Client: The target is RPAC2 from Neoptera, a subunit shared by DNA-directed RNA polymerases I and III. The site is a face of β-strands with an adjoining helix, and the binder is a nanobody.

Here is the target: MGALAELAGDEKNGEGSRTFVFMNEGHTLGNALKTIISRYPEVDFCGYTIPHPTEQKLHFRIQSHRDRAVDILKRGLEDLEALCDHTIVTFETEMNNFNAMKVENT

Here is the starting nanobody: QLQLVESGGGLVQAGGSMRLSCAASGFAYIIITGWHRQAPGKQRELVAKIDDGGTLYDDSVKGRFTISRDNTKNTVYLQMNSLKVEDTAVYYCAAFAEEGGELELYWGQGTQVTVSS

Here is the predicted structure of the unmutated complex.
Amino acid sequence: MGALAELAGDEKNGEGSRTFVFMNEGHTLGNALKTIISRYPEVDFCGYTIPHPTEQKLHFRIQSHRDRAVDILKRGLEDLEALCDHTIVTFETEMNNFNAMKVENT
Amino acid sequence: QLQLVESGGGLVQAGGSMRLSCAASGFAYIIITGWHRQAPGKQRELVAKIDDGGTLYDDSVKGRFTISRDNTKNTVYLQMNSLKVEDTAVYYCAAFAEEGGELELYWGQGTQVTVSS
């Protein structure tokens, strides 16, 4: 798996505390995922950095008091996917409504 | 040196109120994220958190505790009302700061809250 890794040394902090490194990602994924994961009640805090902007690496930190950070990340990514899917459906619905209103102009 | 300083703890009777404060000194980039507590023999648990998207509370304190932020003072408060004996614990504030390109978690030294019946 070359797109995602954990920082070395995190294992001493328990499974609830991890920093994940995403390759070829930046503020777009970082902000979206932080916004979703920060709302989970099992998450003490969540944030990200881009230590060296030219390396295109996103360092994403999750701290949890009761759940494994890797499971929280997985849930966050699944919820982000669902949000995107919902947004696409909403957009398509509005385009269909708009096109239906324009039927006389075709 | 970076320090998180909690204040406002002490002894209070059940049903009473107390306000905790957490302030950061030494860094411009520290963001206080919330409050945790640790009762004797138990693990540290989240009480309340605050970020740009709002607030979130543990179910055991919802409706009784209110977290708030004073951006002009870089201070976060925990207003505790209708206190119960079960709320007795050491209360810690938590914050993070960017240090060397990484996010680092900082804890205060803690303030004792004792609720007597």

Consultant: All the structures and outcomes here come from calculation, and none from experiment. Numbering runs sequentially along each chain and follows no antibody scheme. Each variant is compared with the template, meaning the best design so far.

Client: What does G to V at position 53, in CDR2, do?

Consultant: Predicted affinity increases. The glycine only grazes target R39, whereas valine rests against both T35 and R39 on the target's helix. Its branched side chain probably covers their nonpolar portions, which glycine cannot reach. This variant becomes the template.

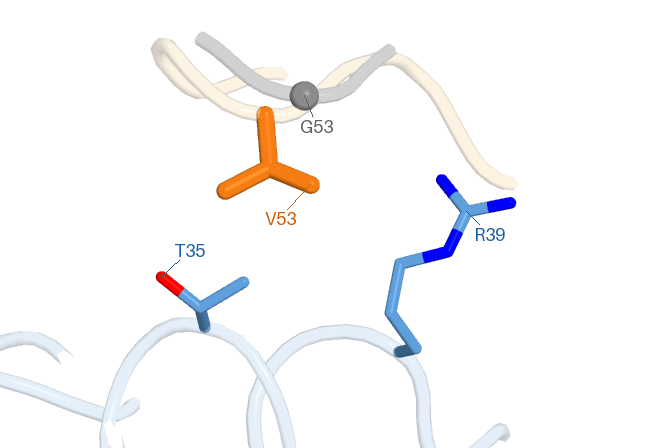
G to V at position 53 beside target T35 and R39, with the old side chain gray, the new one orange and target residues blue. Only one of the repeated predictions is pictured each time, with dashes for its possible hydrogen bonds; the text counts only contacts that most of the models share.

Client: And L to T at position 105, in CDR3?

Consultant: The calculation disfavors it. Leucine lies against target Q63; threonine keeps that contact, adds a hydrogen bond to it and touches target F45. Elsewhere, however, binder F96 loses its packing on target R61, binder L103 its backbone hydrogen bond to R61, and binder E102 its contact with target L7. Those losses may outweigh the local gain, and the template keeps leucine.

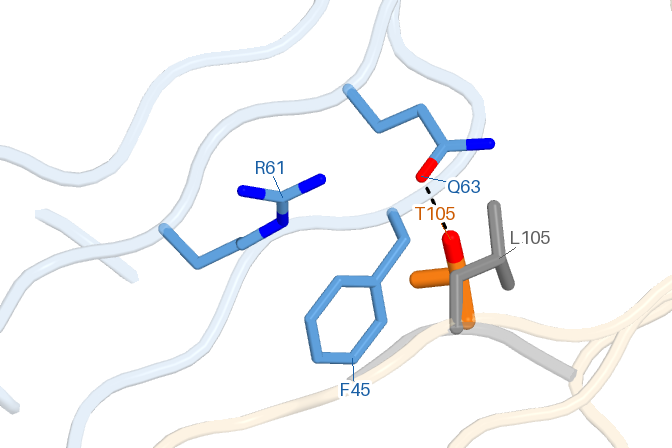
L to T at position 105, with target F45, R61 and Q63.

Client: How about I to A at position 32, in CDR1?

Consultant: Computed binding goes up. Isoleucine has no stable contact, yet the smaller alanine sits against target F45, which suggests that removing bulk lets the binder settle differently. Binder K49 trades a hydrogen bond to the target backbone at Y40 for one at D44, and binder F96 reaches target C46, while binder T33 eases off F45. A32 is carried forward.

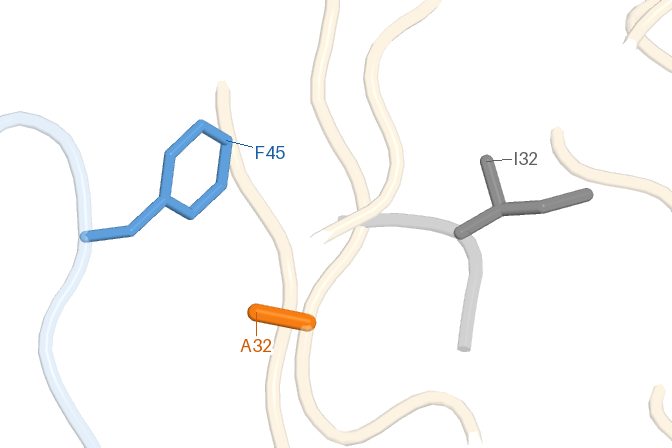
I to A at position 32 near target F45, with the old binder laid onto the new pose.

Client: Suppose CDR3 takes A to K at position 94, F to Y at position 96 and G to A at position 101.

Consultant: That variant is far less likely to bind, by the model. In the template, A94 and F96 both lean on target F45, F96 also meets target C46, R61 and Q63, and the backbone of G101 hydrogen-bonds to target T49. The variant cannot be placed reliably, so its contacts are unknown. A long, charged lysine may fit poorly beside F45, but no single swap can be blamed.

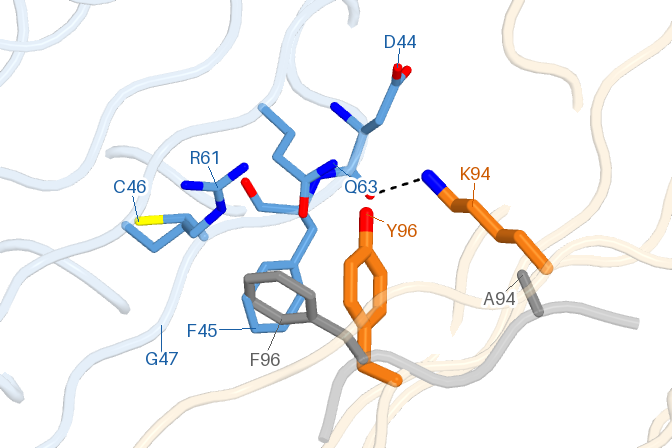
F to Y at position 96 and A to K at position 94, with target F45, C46, R61 and Q63.

Client: What about L to V at position 56, in CDR2?

Consultant: It is predicted to be deleterious. Both side chains lie against target R39, so the contacts don't explain the difference, though valine's shorter reach may matter. Leucine stays.

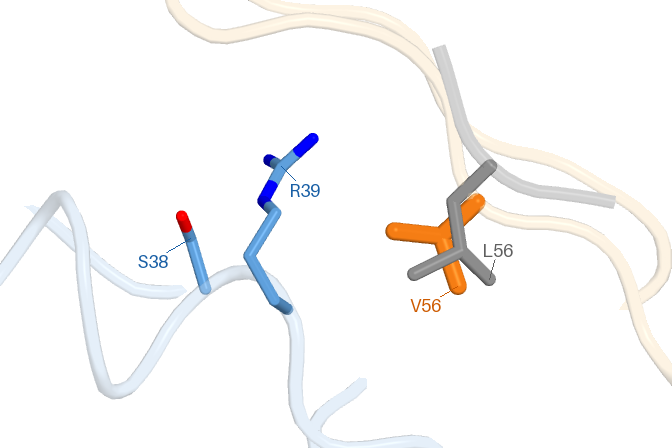
L to V at position 56, beside target S38 and R39.

Client: What happens with A to I at position 32, V to G at position 53 and T to A at position 55?

Consultant: Predicted affinity decreases sharply. This undoes both accepted swaps: position 32 comes off target F45, and position 53 gives up target T35 and most of its contact with R39. Position 55, in CDR2, only brushes R39 with either residue. The reversions are the likely cause, although the swap at 55 is not isolated.

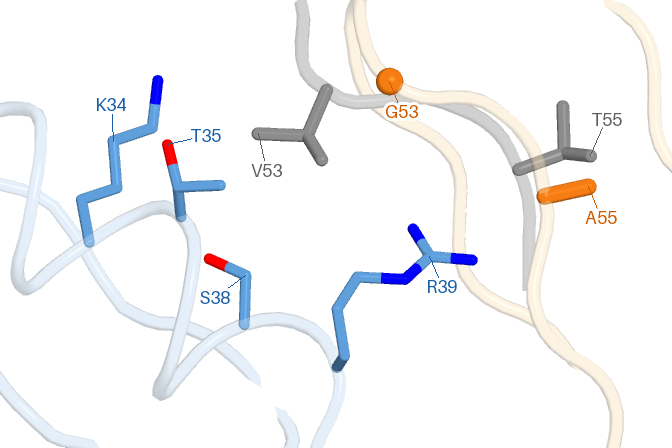
V to G at position 53 and T to A at position 55, with target K34, T35, S38 and R39.

Client: And T to Y at position 33, E to N at position 98 and L to M at position 105 together?

Consultant: Computed binding goes down. Methionine extends the contact at 105 from target F45 to D44 and Q63, while position 33, in CDR1, only skims F45 either way. In CDR3, N98 hardly reaches target T49, where the glutamate rests, and binder G101 loses its backbone hydrogen bond to T49. Binder K49 also loses its bond to target D44. These losses may explain the decline, but the swaps can't be separated here.

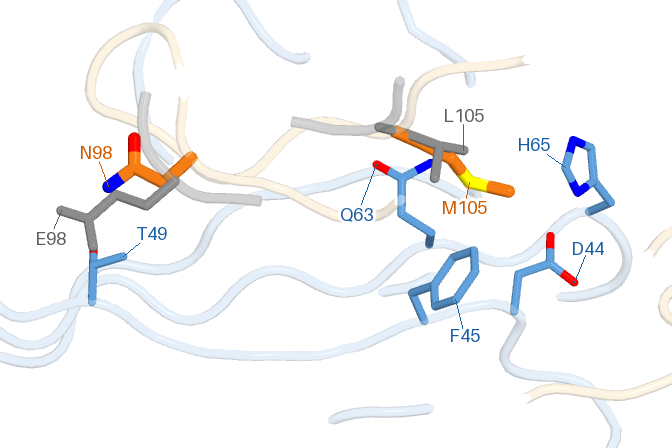
L to M at position 105 and E to N at position 98, with target D44, F45, T49 and Q63.

Client: What does A to S at position 94 do?

Consultant: It is predicted to be neutral. Serine touches target F45 as alanine does, and framework residue L46 of the binder picks up target D44. A similarly small side chain seems to fit even with a hydroxyl. The template keeps alanine.

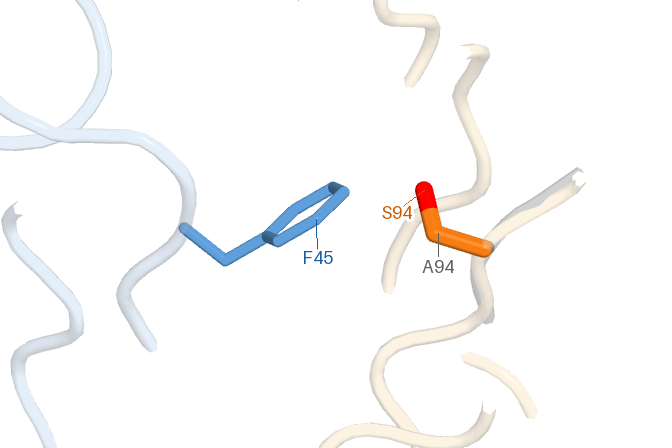
A to S at position 94, beside target F45.

Client: How does E to S at position 102, in CDR3, fare?

Consultant: By the model, it is less likely to bind. The glutamate lies against target H59 and hydrogen-bonds to it, whereas serine makes no lasting contact. Serine is polar too, but presumably too short to reach the histidine, so E102 stays.

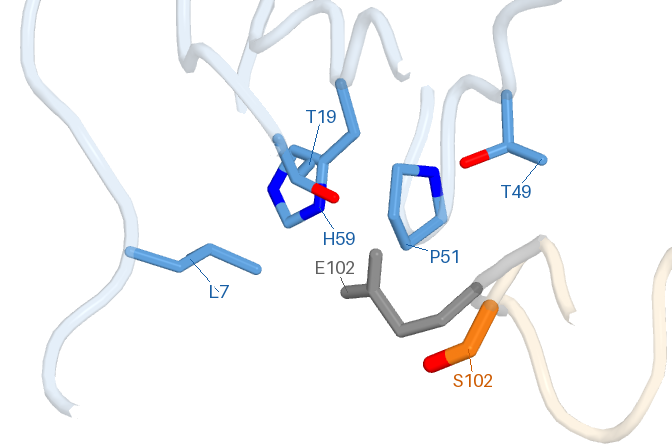
E to S at position 102, with target H59 and nearby L7, T19, T49 and P51.

Client: What about F to L at position 96?

Consultant: Predicted affinity is about unchanged. Leucine retains the contacts with target F45, C46 and R61 while losing Q63, and the backbone of binder L103 gains a hydrogen bond to R61. An aromatic ring appears unnecessary if the side chain is hydrophobic and long enough. The template keeps F96.

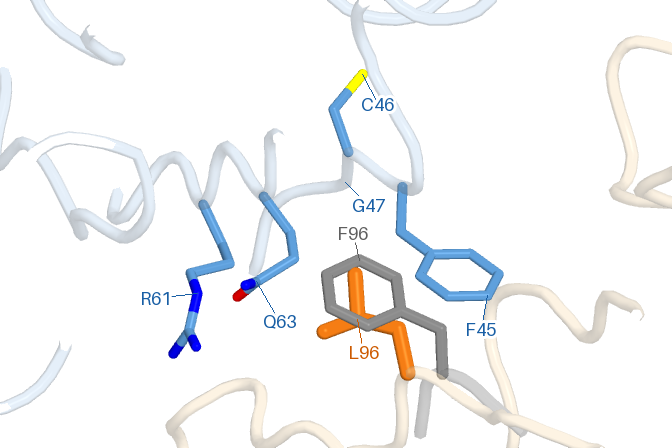
F to L at position 96, with target F45, C46, R61 and Q63.

Client: And F to V at position 96?

Consultant: This swap is disfavored by the calculation. Valine reaches only target F45, leaving C46, R61 and Q63 behind. Binder H36 and A94 also come off F45, although binder L103 moves onto it. Set beside leucine, valine suggests that being hydrophobic is not enough without the length to span this patch.

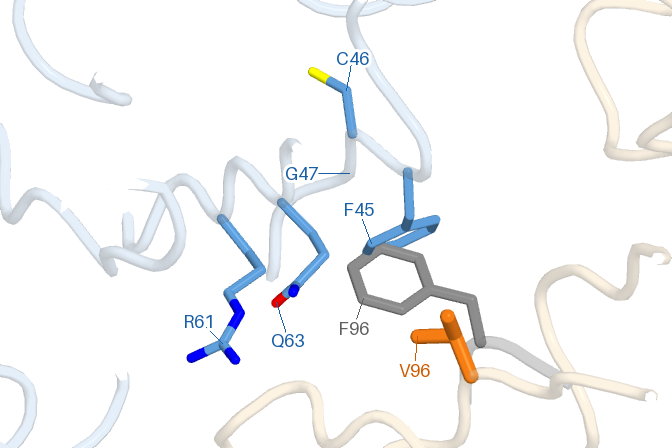
F to V at position 96, with target F45, C46, R61 and Q63.

Client: What of F to E at position 96?

Consultant: Computed binding goes down steeply. No dependable binding pose emerges, so there are no new contacts to compare. Target R61 might look like a partner for glutamate, but the phenylalanine also covers target F45 and C46, and burying a charge against them is probably costly.

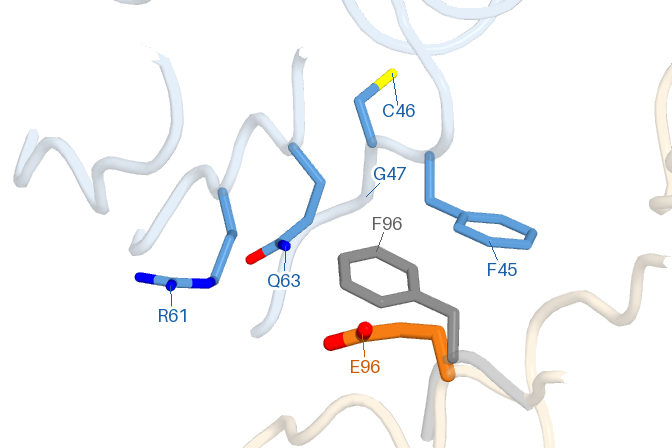
F to E at position 96, laid onto the earlier design's pose, with target F45, C46, R61 and Q63.

Client: What does T to Y at position 33 do alone?

Consultant: The calculation has no real preference. Tyrosine, like threonine, makes only glancing contact with target F45, so its ring seems to add little, and T33 stays. This suggests that the earlier combination containing it suffers mainly from the swaps at 98 or 105.

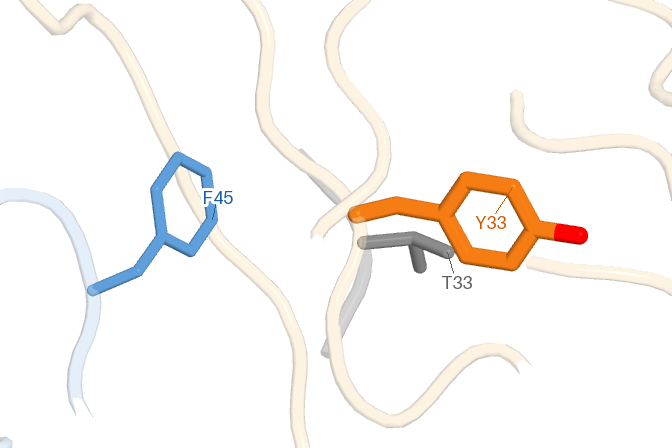
T to Y at position 33, near target F45.

Client: Take Y to N at position 29, T to M at position 33 and L to T at position 105. What then?

Consultant: The combination is predicted to be beneficial, and it becomes the template. Position 29, in CDR1, has no stable contact before or after, and position 33 still only skims target F45. Threonine at 105 keeps leucine's contact with F45 and adds a hydrogen bond to target Q63. Binder L103 gains its backbone bond to target R61, the bond that is lost when T105 is tried alone in an earlier template. The value of threonine may therefore depend on its surroundings, and no one swap can take the credit.

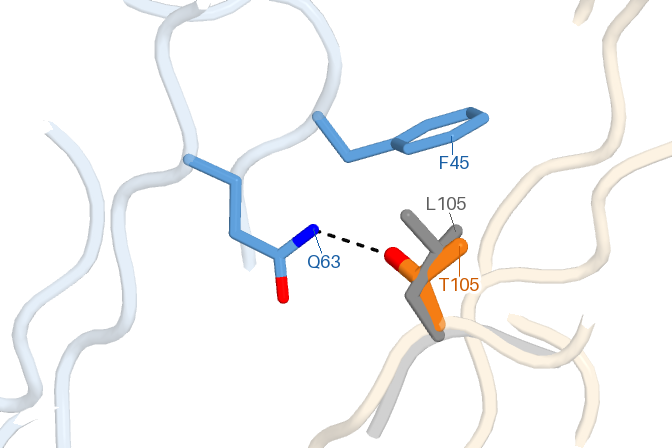
L to T at position 105, with target F45 and Q63.

Client: How about A to G at position 32?

Consultant: Predicted affinity decreases. Without the methyl group, position 32 scarcely meets target F45. Binder H36 shifts from F45 to target D44, and the salt bridge between binder D51 and target R39 is lost. With isoleucine apparently too bulky and glycine too small, alanine stays.

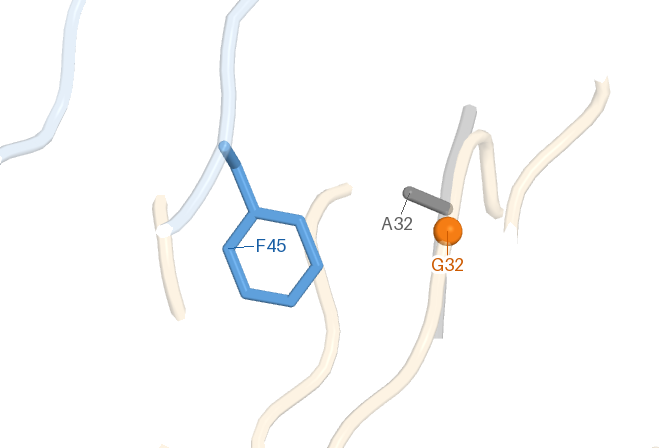
A to G at position 32, beside target F45.

Client: And K to N at position 49, in CDR2?

Consultant: The calculation strongly disfavors it. Lysine hydrogen-bonds to the target backbone at S38, V43 and D44. Asparagine keeps only the D44 bond and touches target F45, and binder D51 again loses its salt bridge to target R39. Lysine's long arm probably places its amine among backbone carbonyls, a benefit that seems to outweigh sitting near the positive R39.

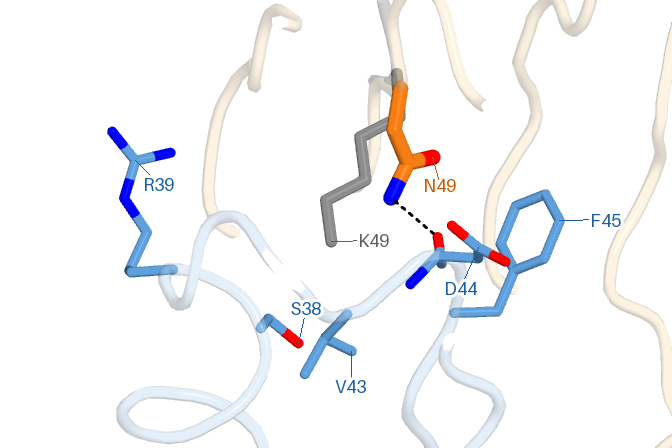
K to N at position 49, with target S38, R39, V43, D44 and F45.

Client: What does M to F at position 33 do?

Consultant: Computed binding stays level. Both residues merely brush target F45, as threonine and tyrosine do, so this position seems tolerant. The template keeps methionine.

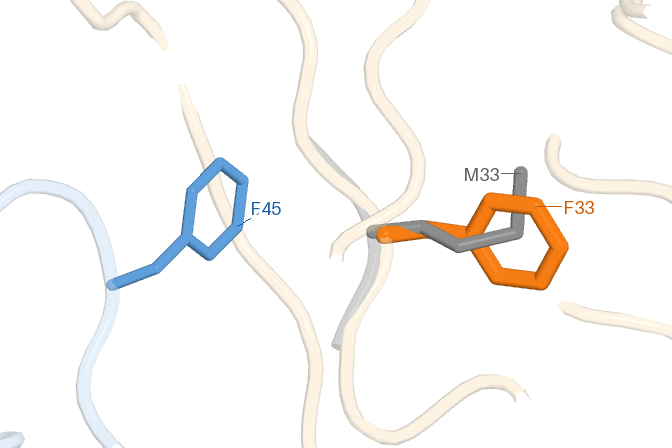
M to F at position 33, near target F45.

Client: What about D to S at position 52, in CDR2?

Consultant: The variant is about as likely to bind, by the model. Aspartate forms a salt bridge with target K34, and serine replaces it with a hydrogen bond. A polar partner appears sufficient for that lysine, with or without a charge. D52 stays.

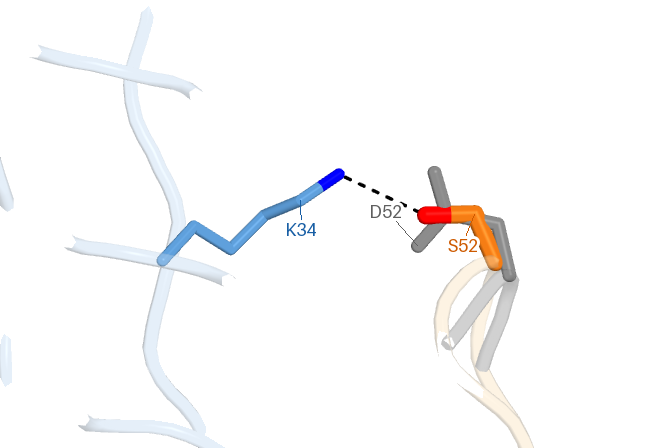
D to S at position 52, beside target K34.

Client: And F to V at position 96, in the current template?

Consultant: It is predicted to be strongly deleterious. Once more valine holds target F45 but misses C46, R61 and Q63. Binder H36 and A94 leave F45, and binder K49 loses its bond to target D44. New contacts from binder I31 and L103 to F45 apparently don't compensate for the short side chain.

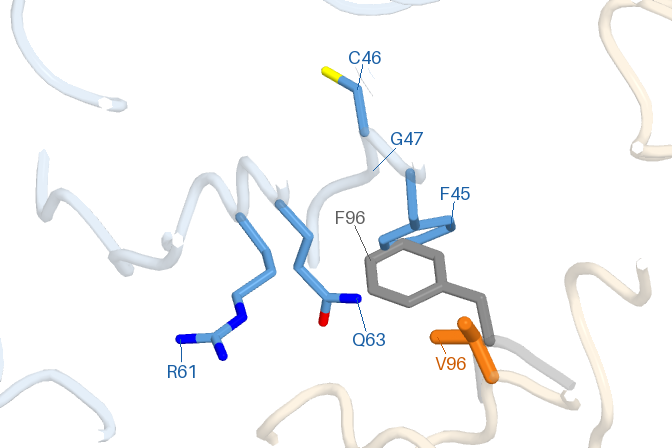
F to V at position 96, with target F45, C46, G47, R61 and Q63.

Client: Which design comes out best overall?

Consultant: The one carrying Y to N at position 29, I to A at position 32, T to M at position 33, G to V at position 53 and L to T at position 105. Its predicted binding is far better than the start's, and its interface is modelled with confidence.

Its sequence is: QLQLVESGGGLVQAGGSMRLSCAASGFANIIAMGWHRQAPGKQRELVAKIDDVGTLYDDSVKGRFTISRDNTKNTVYLQMNSLKVEDTAVYYCAAFAEEGGELETYWGQGTQVTVSS

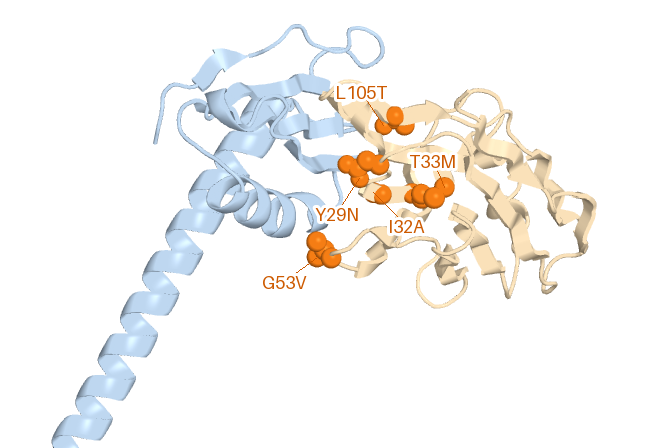
The whole final complex, with the target pale blue, the binder pale orange and the side chains that differ from the start as orange spheres.

Client: So what does this target want from a binder?

Consultant: The predictions favor a close fit around target F45, supplied by binder A32, H36, A94, F96 and T105. Position 96 does best with a sizeable hydrophobic residue, phenylalanine or leucine, position 32 with alanine, and position 94 accepts a small alanine or serine. Threonine at 105 can bond to target Q63, but is favored only in one combination.

Along the target's helix, they favor binder K49 bonding to the backbone, with V53 and L56 against target R39 and binder D51 paired with its charge. On the strands, they favor binder E102 reaching target H59 and a CDR3 backbone bonded to target T49 and R61. Binder positions 33 and 52 tolerate the substitutions tried.

The calculations argue against a short or charged residue at 96, isoleucine or glycine at 32, glycine at 53, and shorter side chains at 49, 56 or 102.